Refining a helical minibinder against a Lysobacter CBS domain protein

The binder covered a largely helical surface of a CBS domain-containing protein from Lysobacter, where leucine, valine and methionine side chains lay among charged residues and a few loops. The binder itself was a two-helix minibinder of 63 residues.

Target sequence: MRRVLAALAHPGRIDRVLWRSNGDREIAMRVRDICRHAVRVIGPGTTAREAAEIMRDAHVAALLIADELAGEPALLGVVTDRDLVLKVMATGASAEAVPVADAMARDVVICRDDQDIAEAVRLMRSGGVRRLPVLDGAGRPVGILTADDVYSALSAQMRDLGQMTLRERVHELESFE

Starting binder: MDEAEEFERKARQILEIFMDVVLLLIEGGGNREKVERMIQELENFLKIMEKYRERNRRRRRRS

Folding the sequences together gives this model.
């Protein structure tokens, strides 16, 4: 924490760069560019055991719960492997008897696939969550955005900027001959 | 130069979002080792920005 604060207090220049960025939408990353598209959507009557099996087989820690409303999928909630542990296993309930609707989080914060990442991260912070279901323009669940995925994408962009400066240095050396 | 302005703009946007993500993960009670690695990456990026600004200040080709 102190190191993050010290980095932000970098002599004047970081403050100027940071404050000038308000209102600029030049970053190219949208939620759809970073989110996990291999999302699993299940019905609210799926049992906790079935949900755990799906998580295991698909190598995911969370499932989206949706039901049809007027022929269209409507997001009802999100269930995680932690939810299954805390709300089913820890209670002594049979995983075959508990539907995911009884273990899922219902008041989920969502984001749109066309939102910029800055907005999505602000939604995570204000909602106190580290993952957001991603909906398309029709309200269909199309993915999950996680804070770790955003972190990884930003780390890659920082590396790309570093490579750009290296290429400029090599170009300058080559032009001296 | 527009190239230097583009670098600064992109770097500023990345820093703004990166800080929000780091704060989010810290506020969530994140693993100390993970947080320290994230802070180190931020420090490394700031060093890259300073190196880039130093080169531009030394006037590569404007003169």
């Amino acid at each position: 924490m102190r190191r993050v604060l010290a980095a932000l207090a970098h002599p004047g220049r970081i403050d100027r760069v940071l404050w000038r960025s308000n209102g600029d939408r030049e970053i190219a990353m949208r939620v759809r560019d970073i989110c996990r598209h291999a999302v699993r959507v299940i019905g609210p009557g799926t049992t906790a055991r079935e949900a755990a099996e799906i998580m295991r087989d698909a190598h995911v820690a969370a499932l989206l719960i949706a039901d049809e409303l007027a022929g269209e999928p409507a997001l009802l909630g999100v269930v995680t492997d932690r939810d299954l542990v805390l709300k089913v296993m820890a209670t002594g309930a049979s995983a075959e008897a508990v539907p995911v609707a009884d273990a899922m989080a219902r008041d989920v914060v969502i984001c749109r696939d066309d939102q910029d990442i800055a907005e999505a991260v602000r939604l995570m912070r204000s909602g106190g969550v580290r993952r957001l279901p991603v909906l398309d323009g029709a309200g269909r669940p199309v993915g999950i955005l996680t804070a770790d995925d955003v972190y990884s994408a930003l780390s890659a962009q920082m590396r790309d900027l570093g490579q750009m400066t290296l290429r400029e240095r090599v170009h300058e050396l080559e032009s001296f001959e | 130069m527009d190239e230097a302005e583009e670098f600064e703009r992109k770097a500023r946007q990345i820093l703004e979002i990166f800080m929000d993500v780091v704060l989010l993960l810290i506020e969530g009670g994140g693993n100390r080792e993970k947080v320290e690695r994230m802070i180190q990456e931020l420090e490394n990026f700031l060093k890259i920005m300073e190196k880039y600004r130093e080169r531009n200040r030394r006037r590569r080709r404007r003169s």

Every structure and outcome here came from a computer prediction of the interface, and none from a laboratory measurement. In each round, a script made one or more replacements in the parent, the best design up to that point, and the result was compared with that parent.

Round 1 tried L15A+F45V+Y52F, and predicted affinity was far lower. On the binder's second helix, Val45 still reached the target's Met158 and Leu161, though with a much smaller side chain, and Phe52, lacking the tyrosine hydroxyl, moved from the target's Thr165 to Glu168. First-helix position 15 only grazed the target's Ile14 either way. Thinner hydrophobic cover may have been the cost, but no single replacement could be blamed.

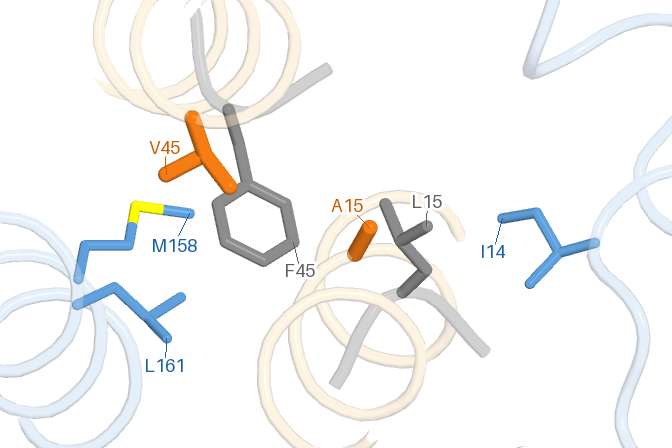
F45V and L15A near the target's Ile14, Met158 and Leu161, with old side chains in gray, new ones in orange and target residues in blue. In every panel, a dashed line is a polar contact in that particular model; the discussion ignores those that don't recur across predictions.

R9A, in round 2, left the modelled interface about as good as before. The binder's Arg9, on the first helix, had only brushed the target's Glu26, and alanine brushed Arg25, so there was apparently little to lose.

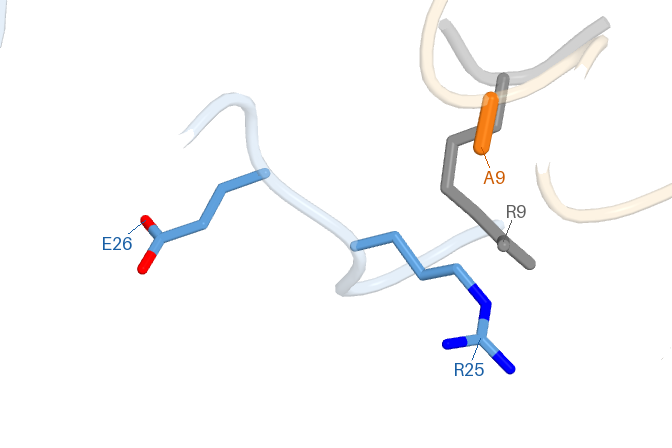
R9A beside the target's Arg25 and Glu26.

In round 3, E27K+E50N was level with the parent by the score. The binder's Glu27 gave up its salt bridge to the target's Arg125, while position 50 made no lasting contact in either form. That bridge seemed dispensable, perhaps because the binder's Asp20 also paired with Arg125.

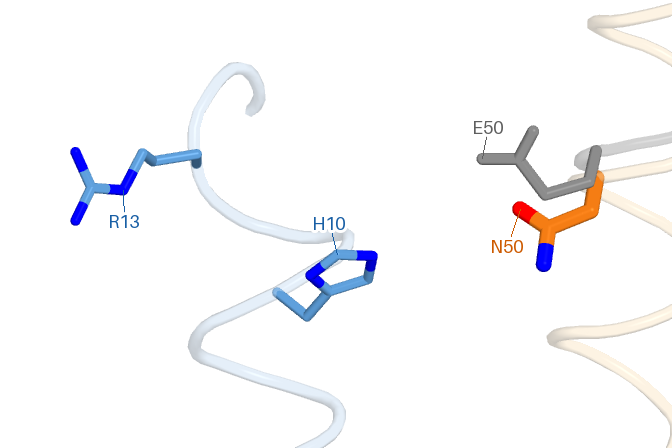
E50N with the target's His10 and Arg13.

The round 4 variant, I14V+E41W+L42I, was predicted to bind more weakly. The binder's shorter Val14 kept the target's Gln157 and Met158 but lost Leu161. Its Trp41 leaned on Met158, abandoning the hydrogen bonds that glutamate had made to the target's Tyr151 and Ser155, and its Ile42 met the target's Val4 as leucine had. The lost hydrogen bonds were one possible cause among several.

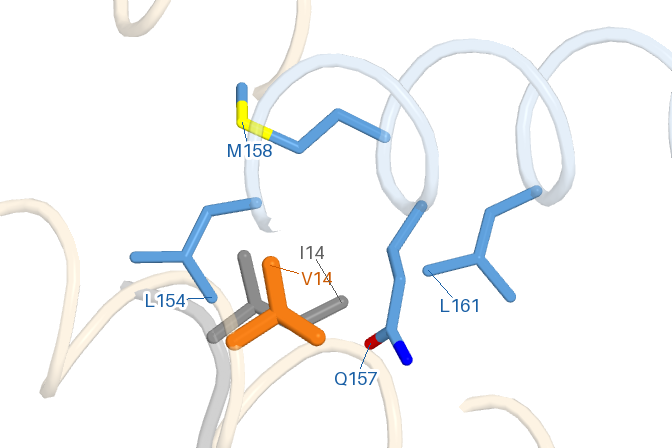
I14V among the target's Leu154, Gln157, Met158 and Leu161.

Round 5 brought Q13K and no real change in predicted affinity. The binder's Gln13 had rested against the target's Glu26 and Ile27, whereas lysine formed a salt bridge with Asp116. An exposed charge pair competes with water, which may explain why the trade gained nothing.

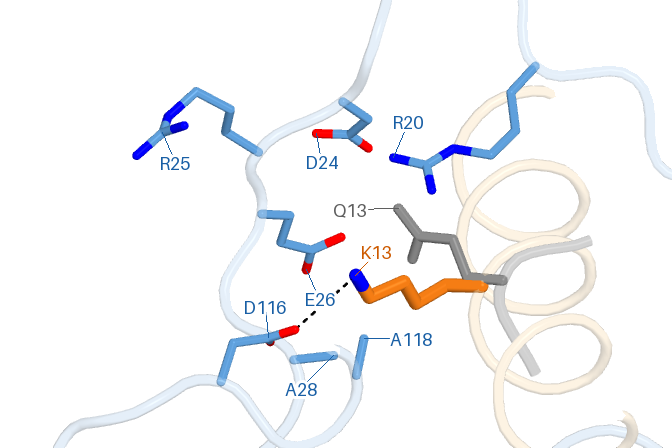
Q13K near the target's Glu26, Ala28 and Asp116.

With I39V in round 6, the modelled interface held steady. Both side chains at this second-helix position touched the target's Val4, suggesting that the smaller one was enough.

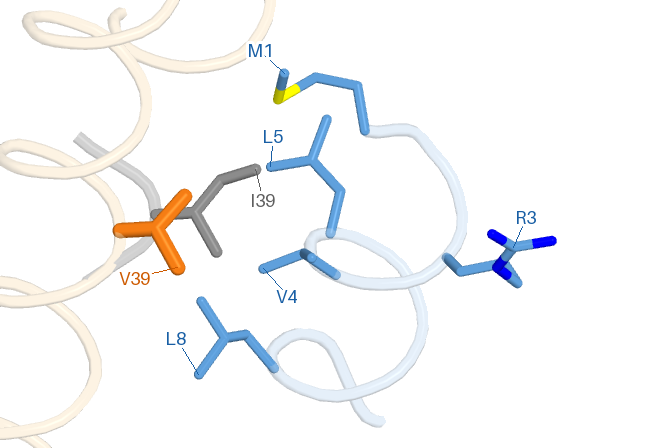
I39V beside the target's Met1, Val4 and Leu8.

E16R+F45Y+E50K, in round 7, was inferior by the score. The binder's Arg16 gained a salt bridge to the target's Asp15, and its Lys50 found no partner. Its Tyr45 kept the target's Met158 but lost Leu161, as did its Ile14, while its Phe7 and Tyr52 left the target's Thr165. An added hydroxyl may have suited that oily patch poorly, though it was not tested alone.

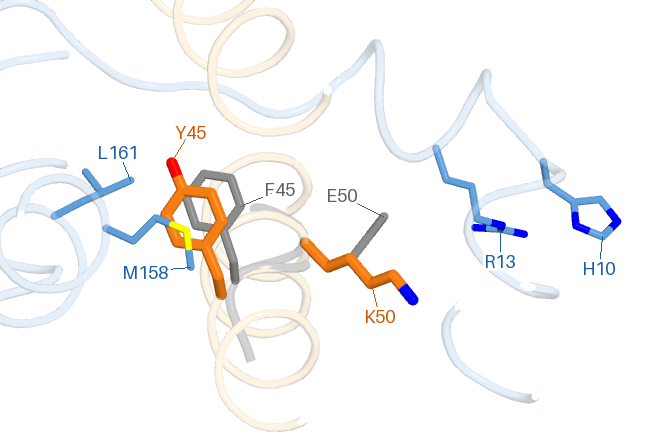
F45Y and E50K with the target's His10, Arg13, Met158 and Leu161.

Round 8 introduced V22F, which was predicted to bind more tightly and became the parent. Neither valine nor phenylalanine at this first-helix position held a consistent contact with the target, so direct contacts did not explain the gain. The binder did settle into a different position, possibly to accommodate the larger ring.

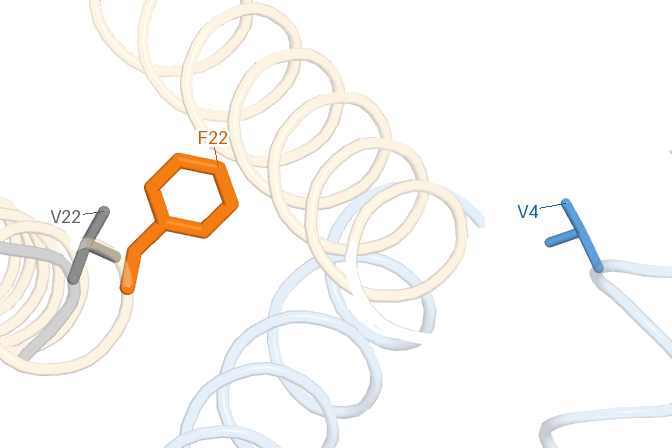
V22F near the target's Val4.

In round 9, E6L+L23F left predicted affinity essentially unchanged. Binder position 6 stayed clear of the target. Leu23 of the binder had lain against the target's Arg125, which phenylalanine only skimmed, so the extra bulk added no useful contact.

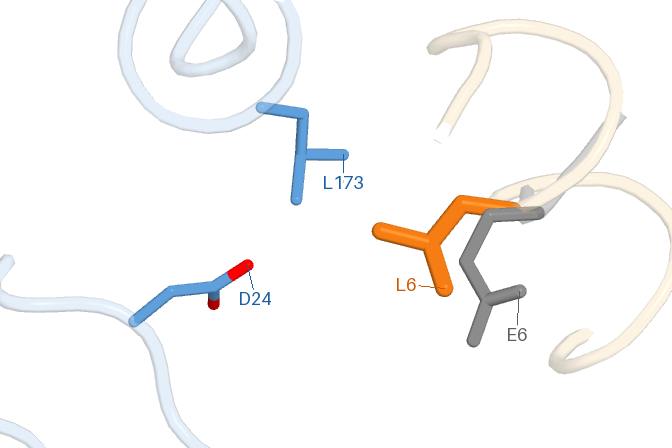
E6L with the target's Asp24 and Leu173, the old binder overlaid on the new pose.

The modelled interface deteriorated sharply with F45M+Y52K+R55K in round 10. The binder's Met45 still met the target's Met158 and Leu161, but its Lys52 traded contact with Thr165 for a salt bridge to Glu168. The binder's Arg55 had bridged the target's Glu168 and Glu172, whereas lysine reached only Glu172, and the binder moved on the surface. Flexible chains may have been poor substitutes for flat rings and arginine's broad charged group.

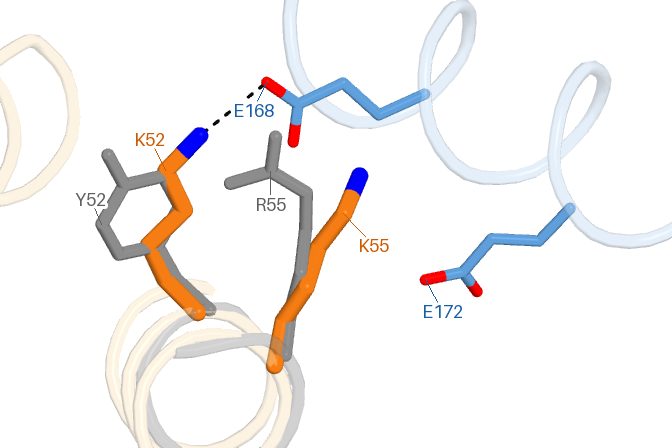
R55K and Y52K beside the target's Glu168 and Glu172, the old binder overlaid on the new pose.

Round 11 tested E6Y+M38F+E41Y, which was predicted to bind much more weakly. The binder's Tyr6 made no lasting contact, and its Phe38 met the target's Tyr151 as methionine had. Its Tyr41 hydrogen-bonded to the target's Arg159 instead of Tyr151 and Ser155. The binder shifted, losing contact with the target's Val121, Gly162 and Thr165 while picking up others. As in round 4, an aromatic ring had displaced the binder's Glu41, hinting that its hydrogen bonds mattered.

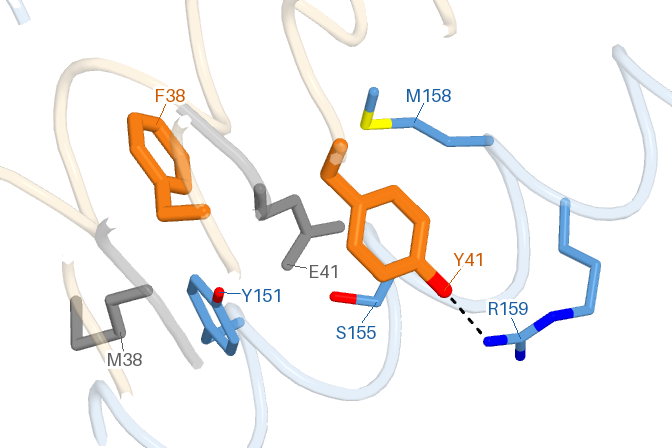
E41Y and M38F among the target's Tyr151, Ser155, Met158 and Arg159.

L42I alone, in round 12, lowered predicted affinity. In this parent, binder position 42 only grazed the target's Met158 with either side chain, so the contacts offered no explanation. Isoleucine branches close to the backbone and may have fitted the helix less well, which could also have contributed in round 4.

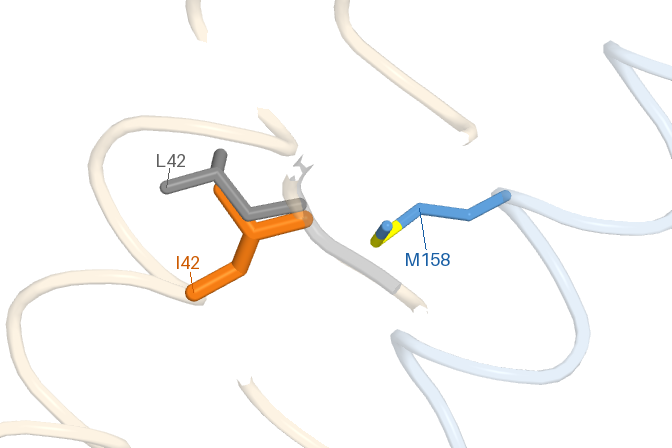
L42I near the target's Met158.

Round 13 combined Q13Y+G28T; the modelled interface improved, and both were carried forward. The binder's Gln13 had by now only skimmed the target's Ile27 and Ala28. Tyrosine lay against Ala28, Met29 and Asp116, hydrogen-bonding to Asp116 and the Met29 backbone. At the end of the binder's first helix, Thr28 kept glycine's backbone hydrogen bond to the target's Arg130, added another to that residue and touched Gly128. Both offered shape and a hydroxyl to the target's loops, but the binder also moved, and the credit could not be divided.

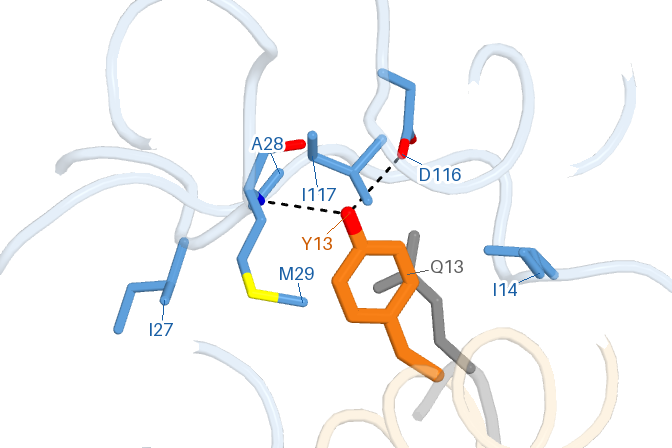
Q13Y among the target's Ile27, Ala28, Met29 and Asp116.

In round 14, I14V on its own was comparable to the parent by the score. The binder's Val14 again kept the target's Gln157 and Met158 while losing Leu161. That contact appeared expendable here, making this replacement a less likely culprit for round 4.

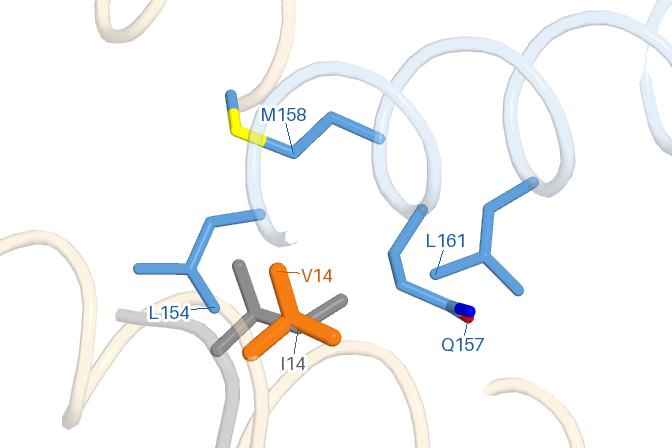
I14V with the target's Leu154, Gln157, Met158 and Leu161.

Predicted affinity fell with R12L+K34R+F45I in round 15. The binder's Leu12 reached the target's Trp19, where arginine had only brushed Gly12, and its Arg34 preserved the salt bridge to the target's Asp148. Its Ile45 kept the target's Leu161 but lost Met158, and its Glu41 lost the hydrogen bond to Ser155. Removing the binder's Phe45 ring was again a plausible cause, though unproven.

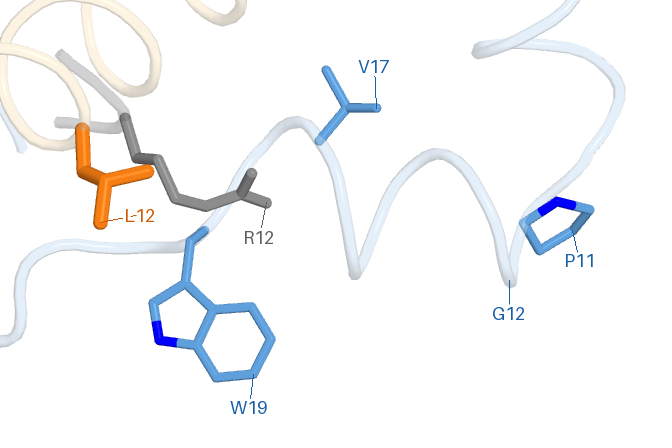
R12L near the target's Pro11, Gly12, Val17 and Trp19.

F7I+I17T+L25M, all on the first helix, was superior by the score in round 16 and became the parent. The binder's Ile7 added the target's Met164 to existing contacts with Leu161 and Thr165. Its smaller Thr17 kept the target's Ala118 and Leu154 but released Ile117, while its Met25 retained Arg130 and extended to Ala147. The binder's Arg12 and Leu15 also met the target's Leu18. A better fit along the helix seemed likely, with no replacement individually responsible as far as could be told.

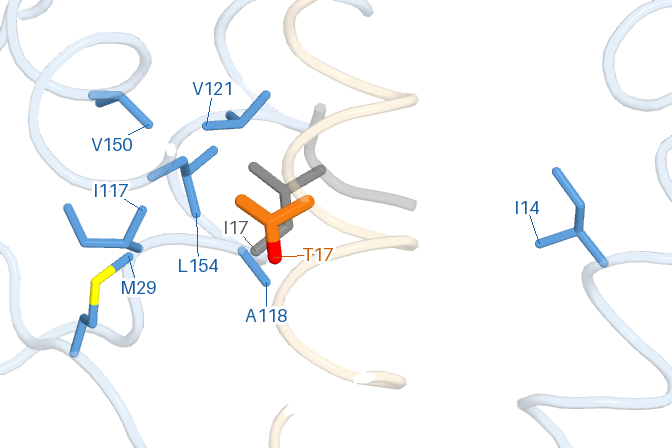
I17T among the target's Ile117, Ala118, Val121 and Leu154.

Round 17 revisited R9A, and predicted affinity again stayed about the same. The binder's Arg9 had made glancing contact with the target's Gly23 and Glu26, and alanine was just as marginal against Ile27.

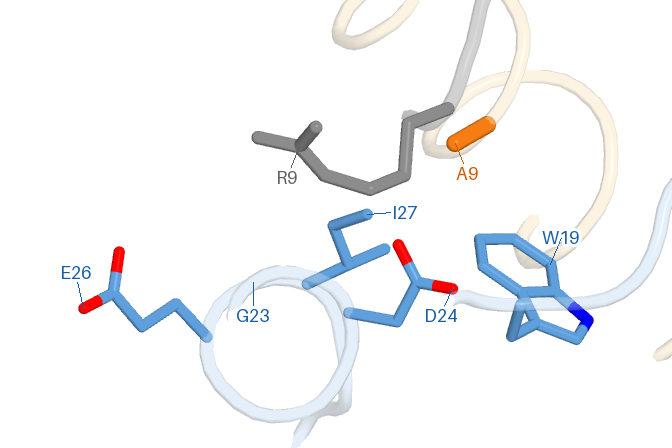
R9A near the target's Gly23, Glu26 and Ile27.

In round 18, R9I+K34R neither improved nor worsened the modelled interface appreciably. The binder's Ile9 settled against the target's Ile27, although contacts with Leu18 and one with Val4 were lost elsewhere. The binder's Arg34, like lysine, paired with the target's Asp148 and lay against Tyr151, suggesting that either positive side chain served.

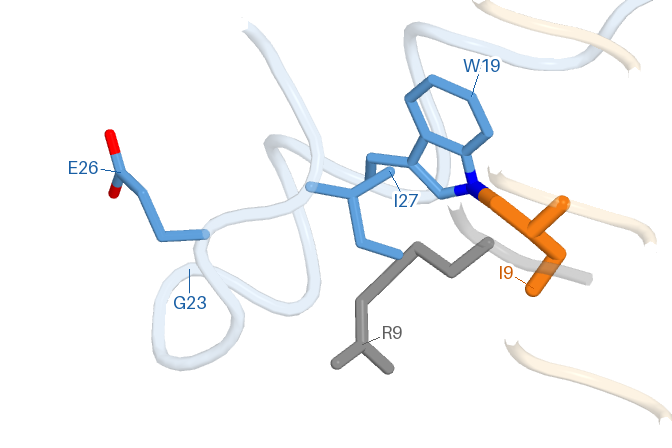
R9I beside the target's Trp19, Gly23, Glu26 and Ile27.

The best design overall came from round 16 and carried F7I+Q13Y+I17T+V22F+L25M+G28T. It was predicted to bind far more tightly than the starting binder, and its interface was modelled with confidence.

Final binder: MDEAEEIERKARYILETFMDVFLLMIETGGNREKVERMIQELENFLKIMEKYRERNRRRRRRS

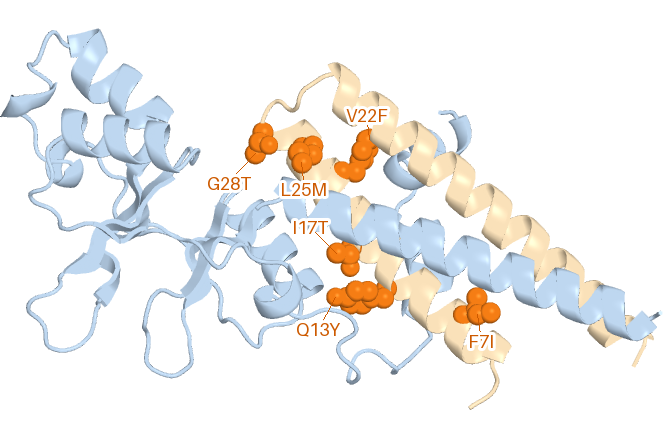
The whole final complex, with the target in pale blue, the binder in pale orange and side chains that differ from the start as orange spheres.

For this target, the predictions favored a hydrophobic center with well-placed polar partners around it. On the binder's first helix, Phe18, Val21 and Leu24 covered the target's Val121, Met124, Val150, Tyr151, Leu154 and Met158, although these binder positions were never varied. A large ring at binder position 22 was the only replacement to help on its own, and in the final model it lay against the target's Val4 and Leu8. The binder's Tyr13 and Thr28 were favored as a pair, hydrogen-bonding to the target's Asp116 and Arg130, and its Ile7, Thr17 and Met25 were favored as a group.

On the binder's second helix, the predictions favored keeping Phe45 over the target's Met158 and Leu161, Glu41 for hydrogen bonds to Tyr151 and Ser155, Tyr52 against Thr165, and Arg55 beside Glu168 and Glu172. Every variant that changed one of these fared worse, though always with other replacements present. Isoleucine at binder position 42 was disfavored even alone, as were the combinations that put an aromatic ring at position 41. Binder positions 9, 14, 34 and 39 tolerated the alternatives tried in at least one setting, and adding a salt bridge at the margin was never enough to raise predicted affinity.